Reading a nanobody interface with a blue copper domain protein

The target, a blue (type 1) copper domain-containing protein from Bacteroidota: MLNVWVWGLFLPLIFRGYNPGTESKAPKIYTVEIREMKFVPAEIRVNKGDTIVWVNRDMVAHNVTEEKSKAWASPLLPVGKSWKMVASKNSAYFCSLHPVMKGRIAVQ

The starting nanobody: EVQLVESGGGLVQAGGSLRLFCAASGFTFSGYQIAWLRQAPGKRREWVALIAPGDMTAYADSVKDRFTISRDNAKNTVSLQMNSLKPEDTAIYFCARPLTPRTFLWGQGTQVTVSS

This is the structural model for those sequences.
């Protein structure tokens, strides 16, 4: 006599085909607000390939400029404007209109 | 003692052009960000164009490629050339200089009216 119930026990094996050991490399998106003459947060820790978005909340326009070599810079960002960049390496940056405003990207 | 005075507003037909001027007294424009903002009836004041030291400029999407902000350091003026005007450009236009990240020194404004 066939035991139909034995066949139902194979359902758990379907889940064993999933390999949960593969770490996700999907890029993440992080937001840095520019407000009150500051980058918030002032330091952000990201993985290489993640996207960083700066959003200006001040009525005063700002930019985001790489400090050491000026290797990258945003356009001028009036209130409500944003700019994004893919993180590649550790960087210090500042607003070239307000050099006291400093920020930092730490790439893991 | 520190003042901004806008001028050059008026009535113009759609497709036309106007040039607005902002004159400063009590300070020089060359070291400051200067913005044009506008307020249409029943709406909040919105930024339109901005010029920063080093002649860096930015424009609202709605006016990009139609409006040009410029600075004349010899005359201590900032101007806004407005081309291809549309009825939705109808507003009071204000010249502004930032005082703090959230406050501006304003002029009294100049009316621009674009008829269809």
């Amino acid at each position: 006599m066939l035991n139909v119930w034995v066949w139902g026990l194979f359902l758990p094996l379907i889940f064993r085909g999933y390999n949960p050991g593969t770490e996700s490399k999907a890029p993440k998106i992080y937001t840095v607000e520019i407000r009150e003459m500051k980058f918030v947060p002032a330091e952000i820790r990201v993985n290489k390939g993640d996207t960083i978005v700066w959003v200006n909340r001040d009525m005063v326009a700002h930019n985001v400029t790489e400090e050491k070599s000026k290797a990258w810079a945003s356009p001028l960002l009036p209130v409500g404007k944003s700019w994004k960049m893919v993180a590649s390496k550790n960087s210090a940056y500042f607003c070239s209109l307000h050099p006291v405003m400093k920020g930092r990207i730490a790439v893991q | 003692e520190v003042q901004l005075v806008e001028s050059g507003g008026g009535l113009v037909q759609a497709g036309g052009s106007l040039r607005l001027f902002c004159a400063a007294s009590g300070f020089t424009f060359s070291g400051y960000q200067i913005a044009w903002l506008r307020q249409a009836p029943g709406k909040r004041r919105e930024w339109v164009a901005l010029i920063a030291p080093g002649d860096m400029t930015a424009y609202a999407d709605s006016v990009k490629d139609r409006f040009t902000i410029s600075r004349d350091n010899a005359k201590n003026t900032v101007s806004l050339q407005m081309n291809s005007l549309k009825p939705e450009d109808t507003a009071i236009y204000f010249c502004a200089r930032p005082l703090t990240p959230r406050t501006f020194l304003w002029g009294q404004g100049t009316q621009v009216t674009v008829s269809s």

The site consists mostly of target loops: E36 and M37, R57 through A61, N63, S74 through V79, and S96 through H98, with K81 on a strand. The binder meets it with CDR1, CDR2, CDR3 and some framework. Numbering runs sequentially along each chain, without an antibody scheme.

All structures are predicted, and every effect comes from comparing computed interfaces, with nothing measured. Replacements are always in the binder, and each mutant is judged against the parent sequence, the best design so far.

Problem. In CDR2, M56 packs on target L76 and L97, while T100 in CDR3 grazes target V60. What does M56Q+T100S do?

Solution. Predicted binding is unchanged, and the parent sequence stays. Q56 only brushes target N63, L76 and L97, and S100 brushes target M59 and V60. The methionine's packing appears dispensable here.

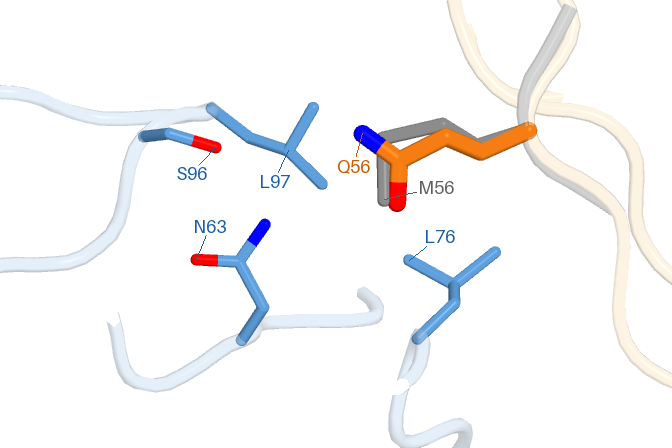
M56Q near target L76 and L97, with the old side chain gray, the new one orange and target residues blue. Only one of the repeated predictions is pictured each time, with dashes for its possible hydrogen bonds; some don't hold up in repeat predictions, and the text doesn't count them.

Problem. P53 in CDR2 lightly touches target L97, and P98 in CDR3 rests on target V60. Does P53E+P98L matter?

Solution. The mutant scores level with the parent sequence and is not adopted. E53 remains peripheral, and L98 still covers target V60, plausibly because one nonpolar side chain stands in for another.

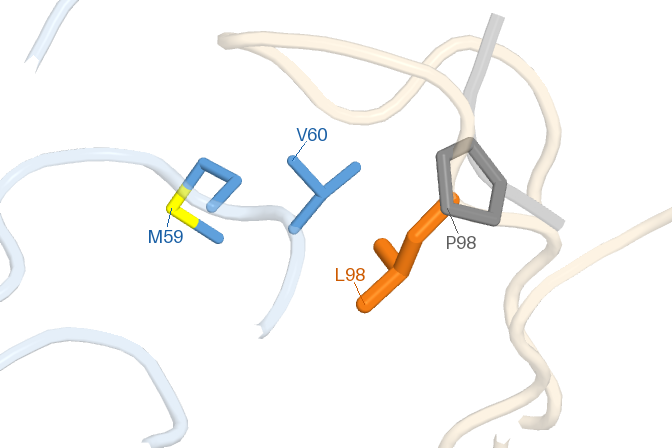
P98L beside target M59 and V60.

Problem. F29 in CDR1 has no lasting target contact, while L50 in CDR2 lies against target A61 and L76. How does F29V+L50M fare?

Solution. Predicted affinity rises, and both replacements enter the parent sequence. M50 keeps leucine's partners and adds target P78, while binder P98 picks up target M59. The longer, flexible methionine probably fills this nonpolar patch better, though V29, still out of contact, could help indirectly.

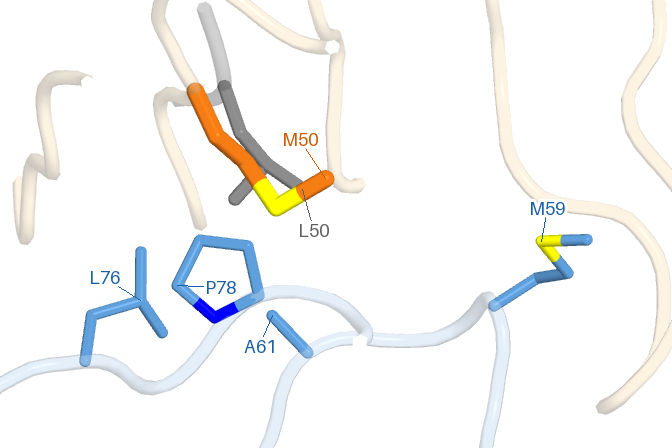
L50M among target A61, L76 and P78.

Problem. A52 in CDR2 sits against target L76 and L97, and T103 in CDR3 skims target M59. What follows from A52G+T103S?

Solution. Predicted binding is reduced, so neither is kept. G52 loses both leucines, whereas S103 skims the target as before. Removing alanine's methyl group likely leaves a gap and loosens the loop.

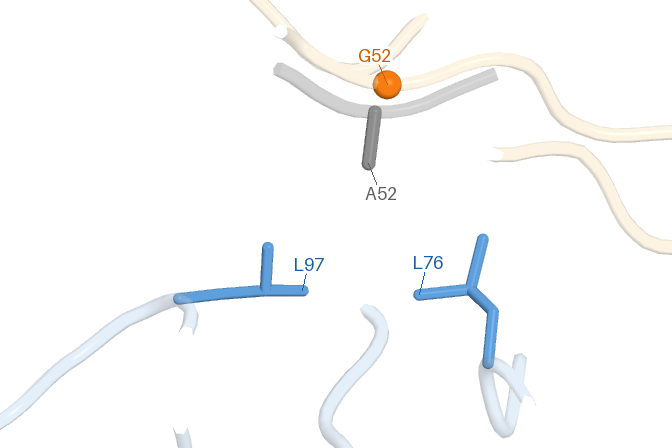
A52G beside target L76 and L97.

Problem. M56 covers target L76 and L97, its neighbor T57 grazes target L76, and R102 in CDR3 forms a salt bridge with target E36. Where does M56Y+T57P+R102T land?

Solution. It scores far below the parent sequence. Y56 packs on target L76 and hydrogen-bonds to its backbone, and P57 grazes it, but T102 merely brushes target M59. Binder M50 also loses target L76, and P98 loses target M59. The missing salt bridge is a likely cost, and proline may strain CDR2.

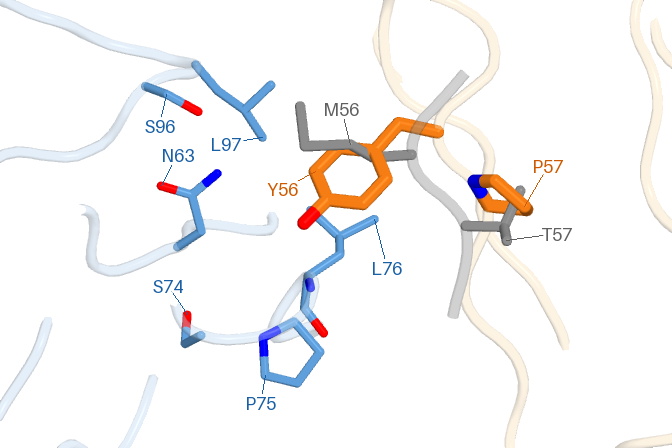
M56Y+T57P near target P75, L76 and L97.

Problem. A58 in CDR2 nestles against target L76 and P78, and R102 pairs with target E36. What comes of A58Y+R102Y?

Solution. Predicted affinity falls sharply, and the complex cannot be placed reliably. Tyrosine may be too bulky for alanine's space, and it cannot supply arginine's charge. Either could be responsible.

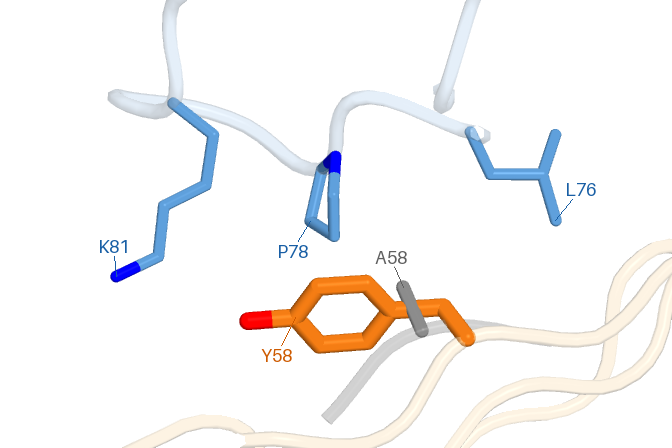
A58Y near target L76, P78 and K81.

Problem. M50 contacts target A61, L76 and P78, and P98 contacts target M59 and V60. What is the effect of M50L+P98E?

Solution. The mutant scores below the parent sequence. L50 gives up target P78, E98 keeps only target V60, and binder M56 loses target L76. New packing by P101 on target M37 and F104 on target V60 does not compensate. Shorter reach at 50 and a charge beside nonpolar residues are both plausible penalties.

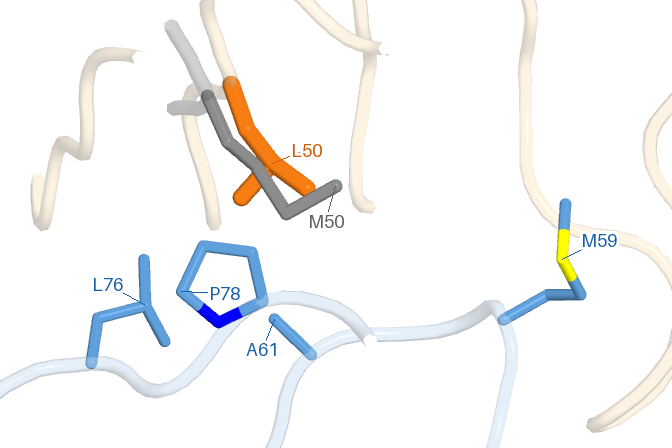
M50L among target A61, L76 and P78.

Problem. Again M50 lies on target A61, L76 and P78, with T103 just reaching target M59. What about M50Y+T103K?

Solution. Predicted binding is improved, and this becomes the parent sequence. Y50 packs on target A61 and P78 and, although it gives up L76, adds a hydrogen bond to the backbone of target M59. K103 remains marginal. Tyrosine's ring and polar tip seem the likelier explanation, but the pair is not separated.

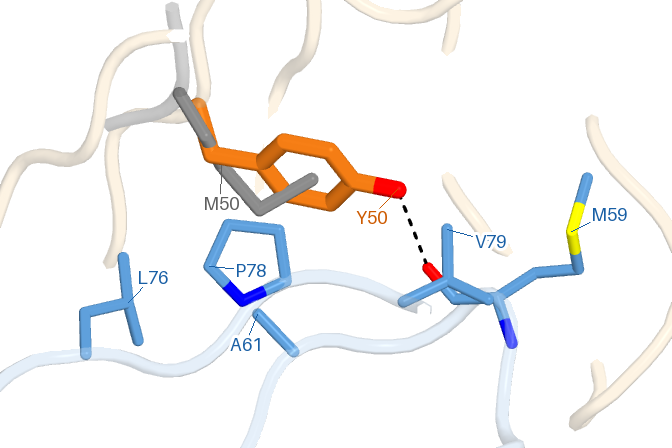
M50Y among target M59, A61 and P78.

Problem. T57 grazes target L76, binder Y59 in CDR2 has no regular partner, and R102 bridges to target E36. What happens with T57Q+Y59S+R102G?

Solution. Predicted binding is greatly reduced, and the binder shifts. Q57 and S59 make no stable contact, and G102 holds target E36 only through a backbone hydrogen bond. Framework W47 leaves target P78, V79 and K81 to join binder L37 on target M59, while Q33 gains target V60. The salt bridge may have helped fix the orientation.

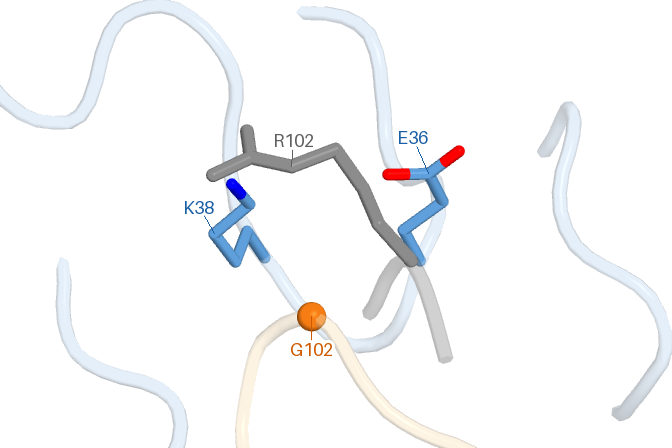
R102G near target E36 and K38, with the old binder laid onto the new pose.

Problem. Y50 bonds to the backbone of target M59 and covers A61 and P78, while P98 rests on target V60. How does Y50L+P98Q compare?

Solution. It scores far below the parent sequence, with no dependable pose. Leucine cannot make tyrosine's hydrogen bond, but earlier designs docked with L50, so the polar, more flexible Q98 may share the blame.

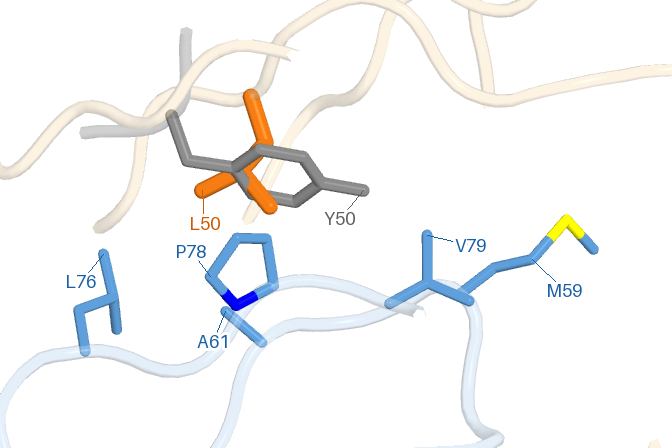
Y50L near target M59, A61 and P78.

Problem. Y50 holds target M59, A61 and P78, and T57 skims target L76. P101 in CDR3 packs on target E36 and D58 and bonds backbone to backbone with target M59. What does Y50F+T57W+P101Y give?

Solution. Predicted affinity falls steeply, and the docking is uncertain. Phenylalanine lacks the hydroxyl, and replacing proline may disturb the loop shape behind the backbone bond. With a bulky W57 added too, no single cause stands out.

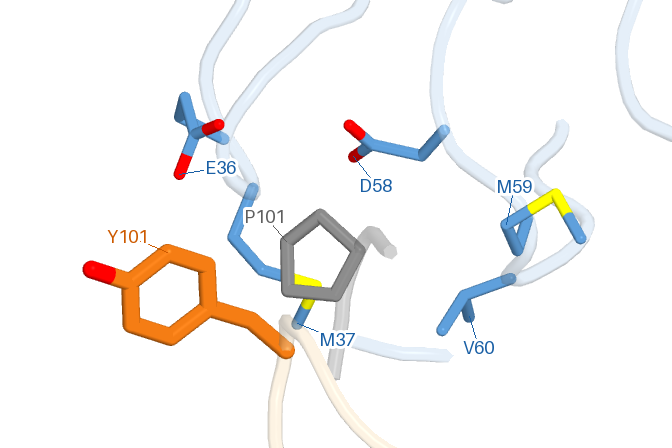
P101Y near target E36, D58 and M59, with the mutant laid onto the parent's pose.

Problem. Q33 in CDR1 packs on target A61 and hydrogen-bonds to its backbone, and R102 pairs with target E36. What results from Q33N+R102N?

Solution. The mutant scores much lower and finds no convincing pose. Asparagine keeps glutamine's amide but may be too short to reach, and at 102 it offers no positive charge.

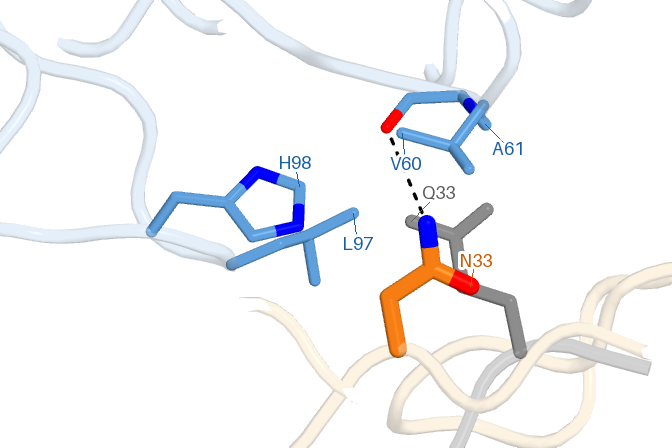
Q33N beside target V60 and A61.

Problem. Q33 bonds to and packs on target A61, while K103 brushes target M59. Does Q33E+K103R change anything?

Solution. Predicted binding is strongly reduced. E33 keeps a backbone hydrogen bond but loses the packing, and R103 stays peripheral. Binder A52 loses target L76 and L97, and W47 loses target K81. A partly buried negative charge at 33 may unsettle the interface.

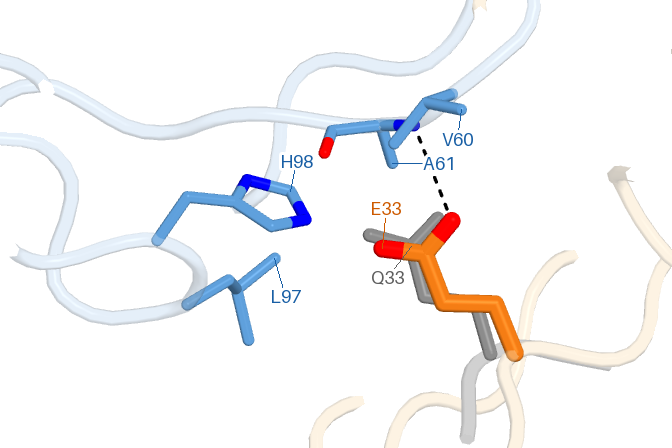
Q33E beside target V60 and A61.

Problem. P53 grazes target L97, and M56 lies across target L76 and L97. Where does P53K+M56F stand?

Solution. It scores far below the parent sequence, and no trustworthy pose emerges. The rigid ring may fit poorly where methionine could bend, or lysine may reshape CDR2, although glutamate at 53 was tolerated earlier.

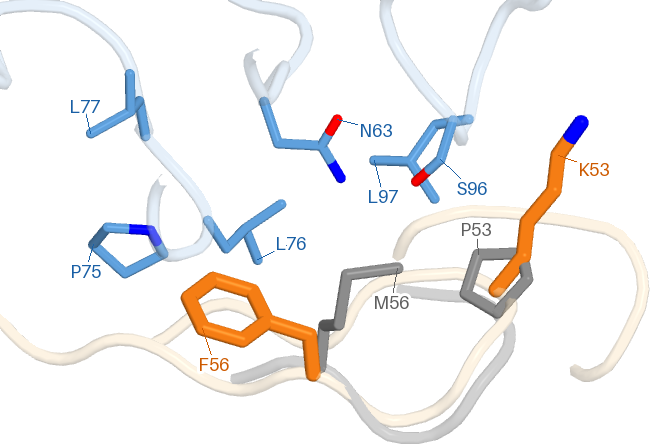
M56F+P53K near target L76 and L97, with the mutant laid onto the parent's pose.

Problem. Q33 grips target A61, and P101 meets target E36, D58 and M59. What should we expect of Q33L+P101K?

Solution. Predicted affinity falls a long way, leaving the placement unresolved. Leucine's side chain cannot hydrogen-bond, and lysine lacks proline's rigidity, so two attachment points may weaken together.

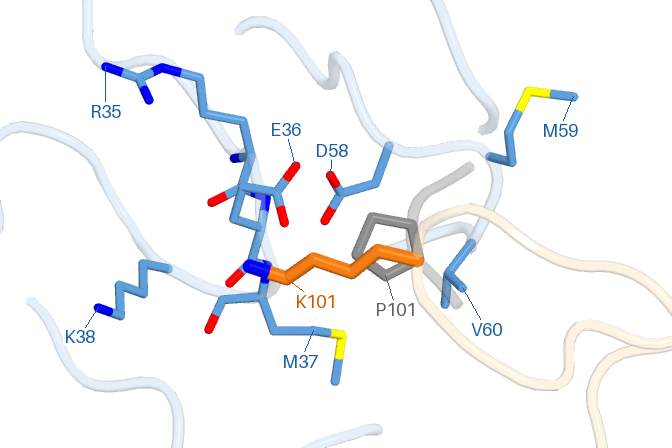
P101K near target E36, D58 and M59, with the mutant laid onto the parent's pose.

Problem. P53 skims target L97, and P98 packs on target V60. How does P53I+P98V perform?

Solution. Predicted binding is greatly reduced. I53 and V98 touch the same partners as the prolines, so contacts do not explain the loss. Since P53E+P98L was neutral in an earlier parent, proline itself is not always required.

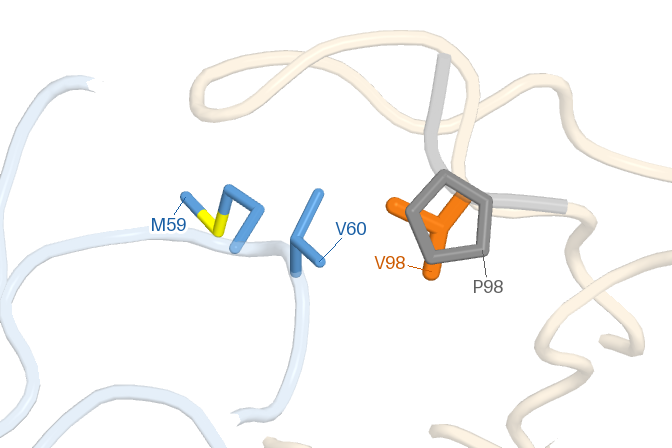
P98V beside target M59 and V60.

Problem. M56 contacts target L76 and L97, and K103 just reaches target M59. What is the outcome of M56F+K103S?

Solution. The mutant scores far lower, without a reliable pose. Both mutants carrying F56 fare this way, which casts suspicion on phenylalanine, though losing K103 could also matter.

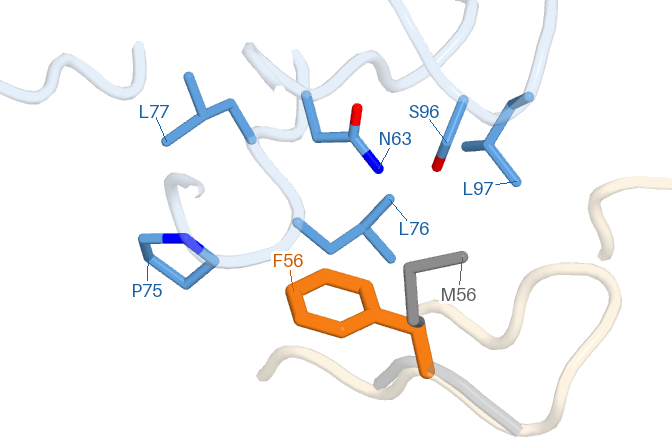
M56F near target L76 and L97, with the mutant laid onto the parent's pose.

Problem. A58 touches target L76 and P78, and P101 sits on target E36 and D58 while bonding to M59. What does A58G+P101E bring?

Solution. Predicted affinity falls heavily, and the binding mode is undetermined. Glycine removes a packing methyl group, and glutamate would probably be repelled by the two acidic target residues.

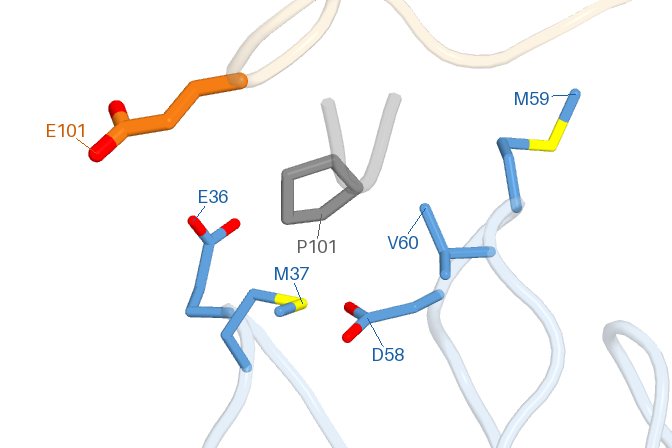
P101E near target E36, D58 and M59, with the mutant laid onto the parent's pose.

Problem. In CDR2, D55 makes no consistent contact, M56 packs on target L76 and L97, and T57 grazes target L76. What do we get from D55N+M56W+T57D?

Solution. Predicted binding is improved, and all three are kept. W56 trades target L97 for N63 and P75 while retaining L76. N55 stays out of contact, and D57 remains marginal. The broad indole may suit this surface, but mutants with F56 or Y56 scored poorly, so a ring alone is no guarantee and the neighboring replacements may contribute.

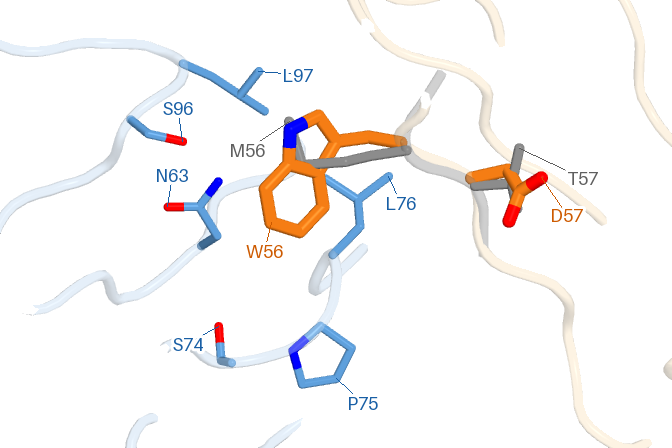
M56W+T57D near target N63, P75 and L76.

This mutant is the best overall, with a confidently modelled interface and predicted binding far above the start. It carries F29V+L50Y+D55N+M56W+T57D+T103K.

Its sequence: EVQLVESGGGLVQAGGSLRLFCAASGFTVSGYQIAWLRQAPGKRREWVAYIAPGNWDAYADSVKDRFTISRDNAKNTVSLQMNSLKPEDTAIYFCARPLTPRKFLWGQGTQVTVSS

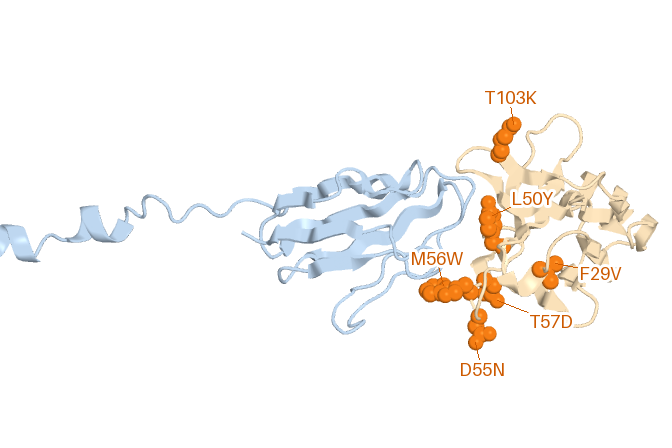
The final complex, with the target pale blue, the binder pale orange and side chains that differ from the start as orange spheres.

What does this target want? The predictions favor nonpolar cover for its P75, L76, P78 and L97, supplied by small alanines at binder positions 52 and 58 and tryptophan at 56. Framework W47 adds packing on target P78 and K81 and a hydrogen bond to the backbone of V79. They also favor side chains that both pack and bond to exposed backbone: neutral Q33 at target A61, and Y50 reaching target M59. In CDR3, they favor P98 and F104 around target M59 and V60, a rigid P101 against target E36 and D58, and a positive R102 facing target E36.

The predictions disfavor glycine at 52 or 58, tyrosine at 58, phenylalanine at 56, polar side chains at 98, and replacing Q33, P101 or R102. Every mutant combines replacements, so these preferences remain inferences about individual positions.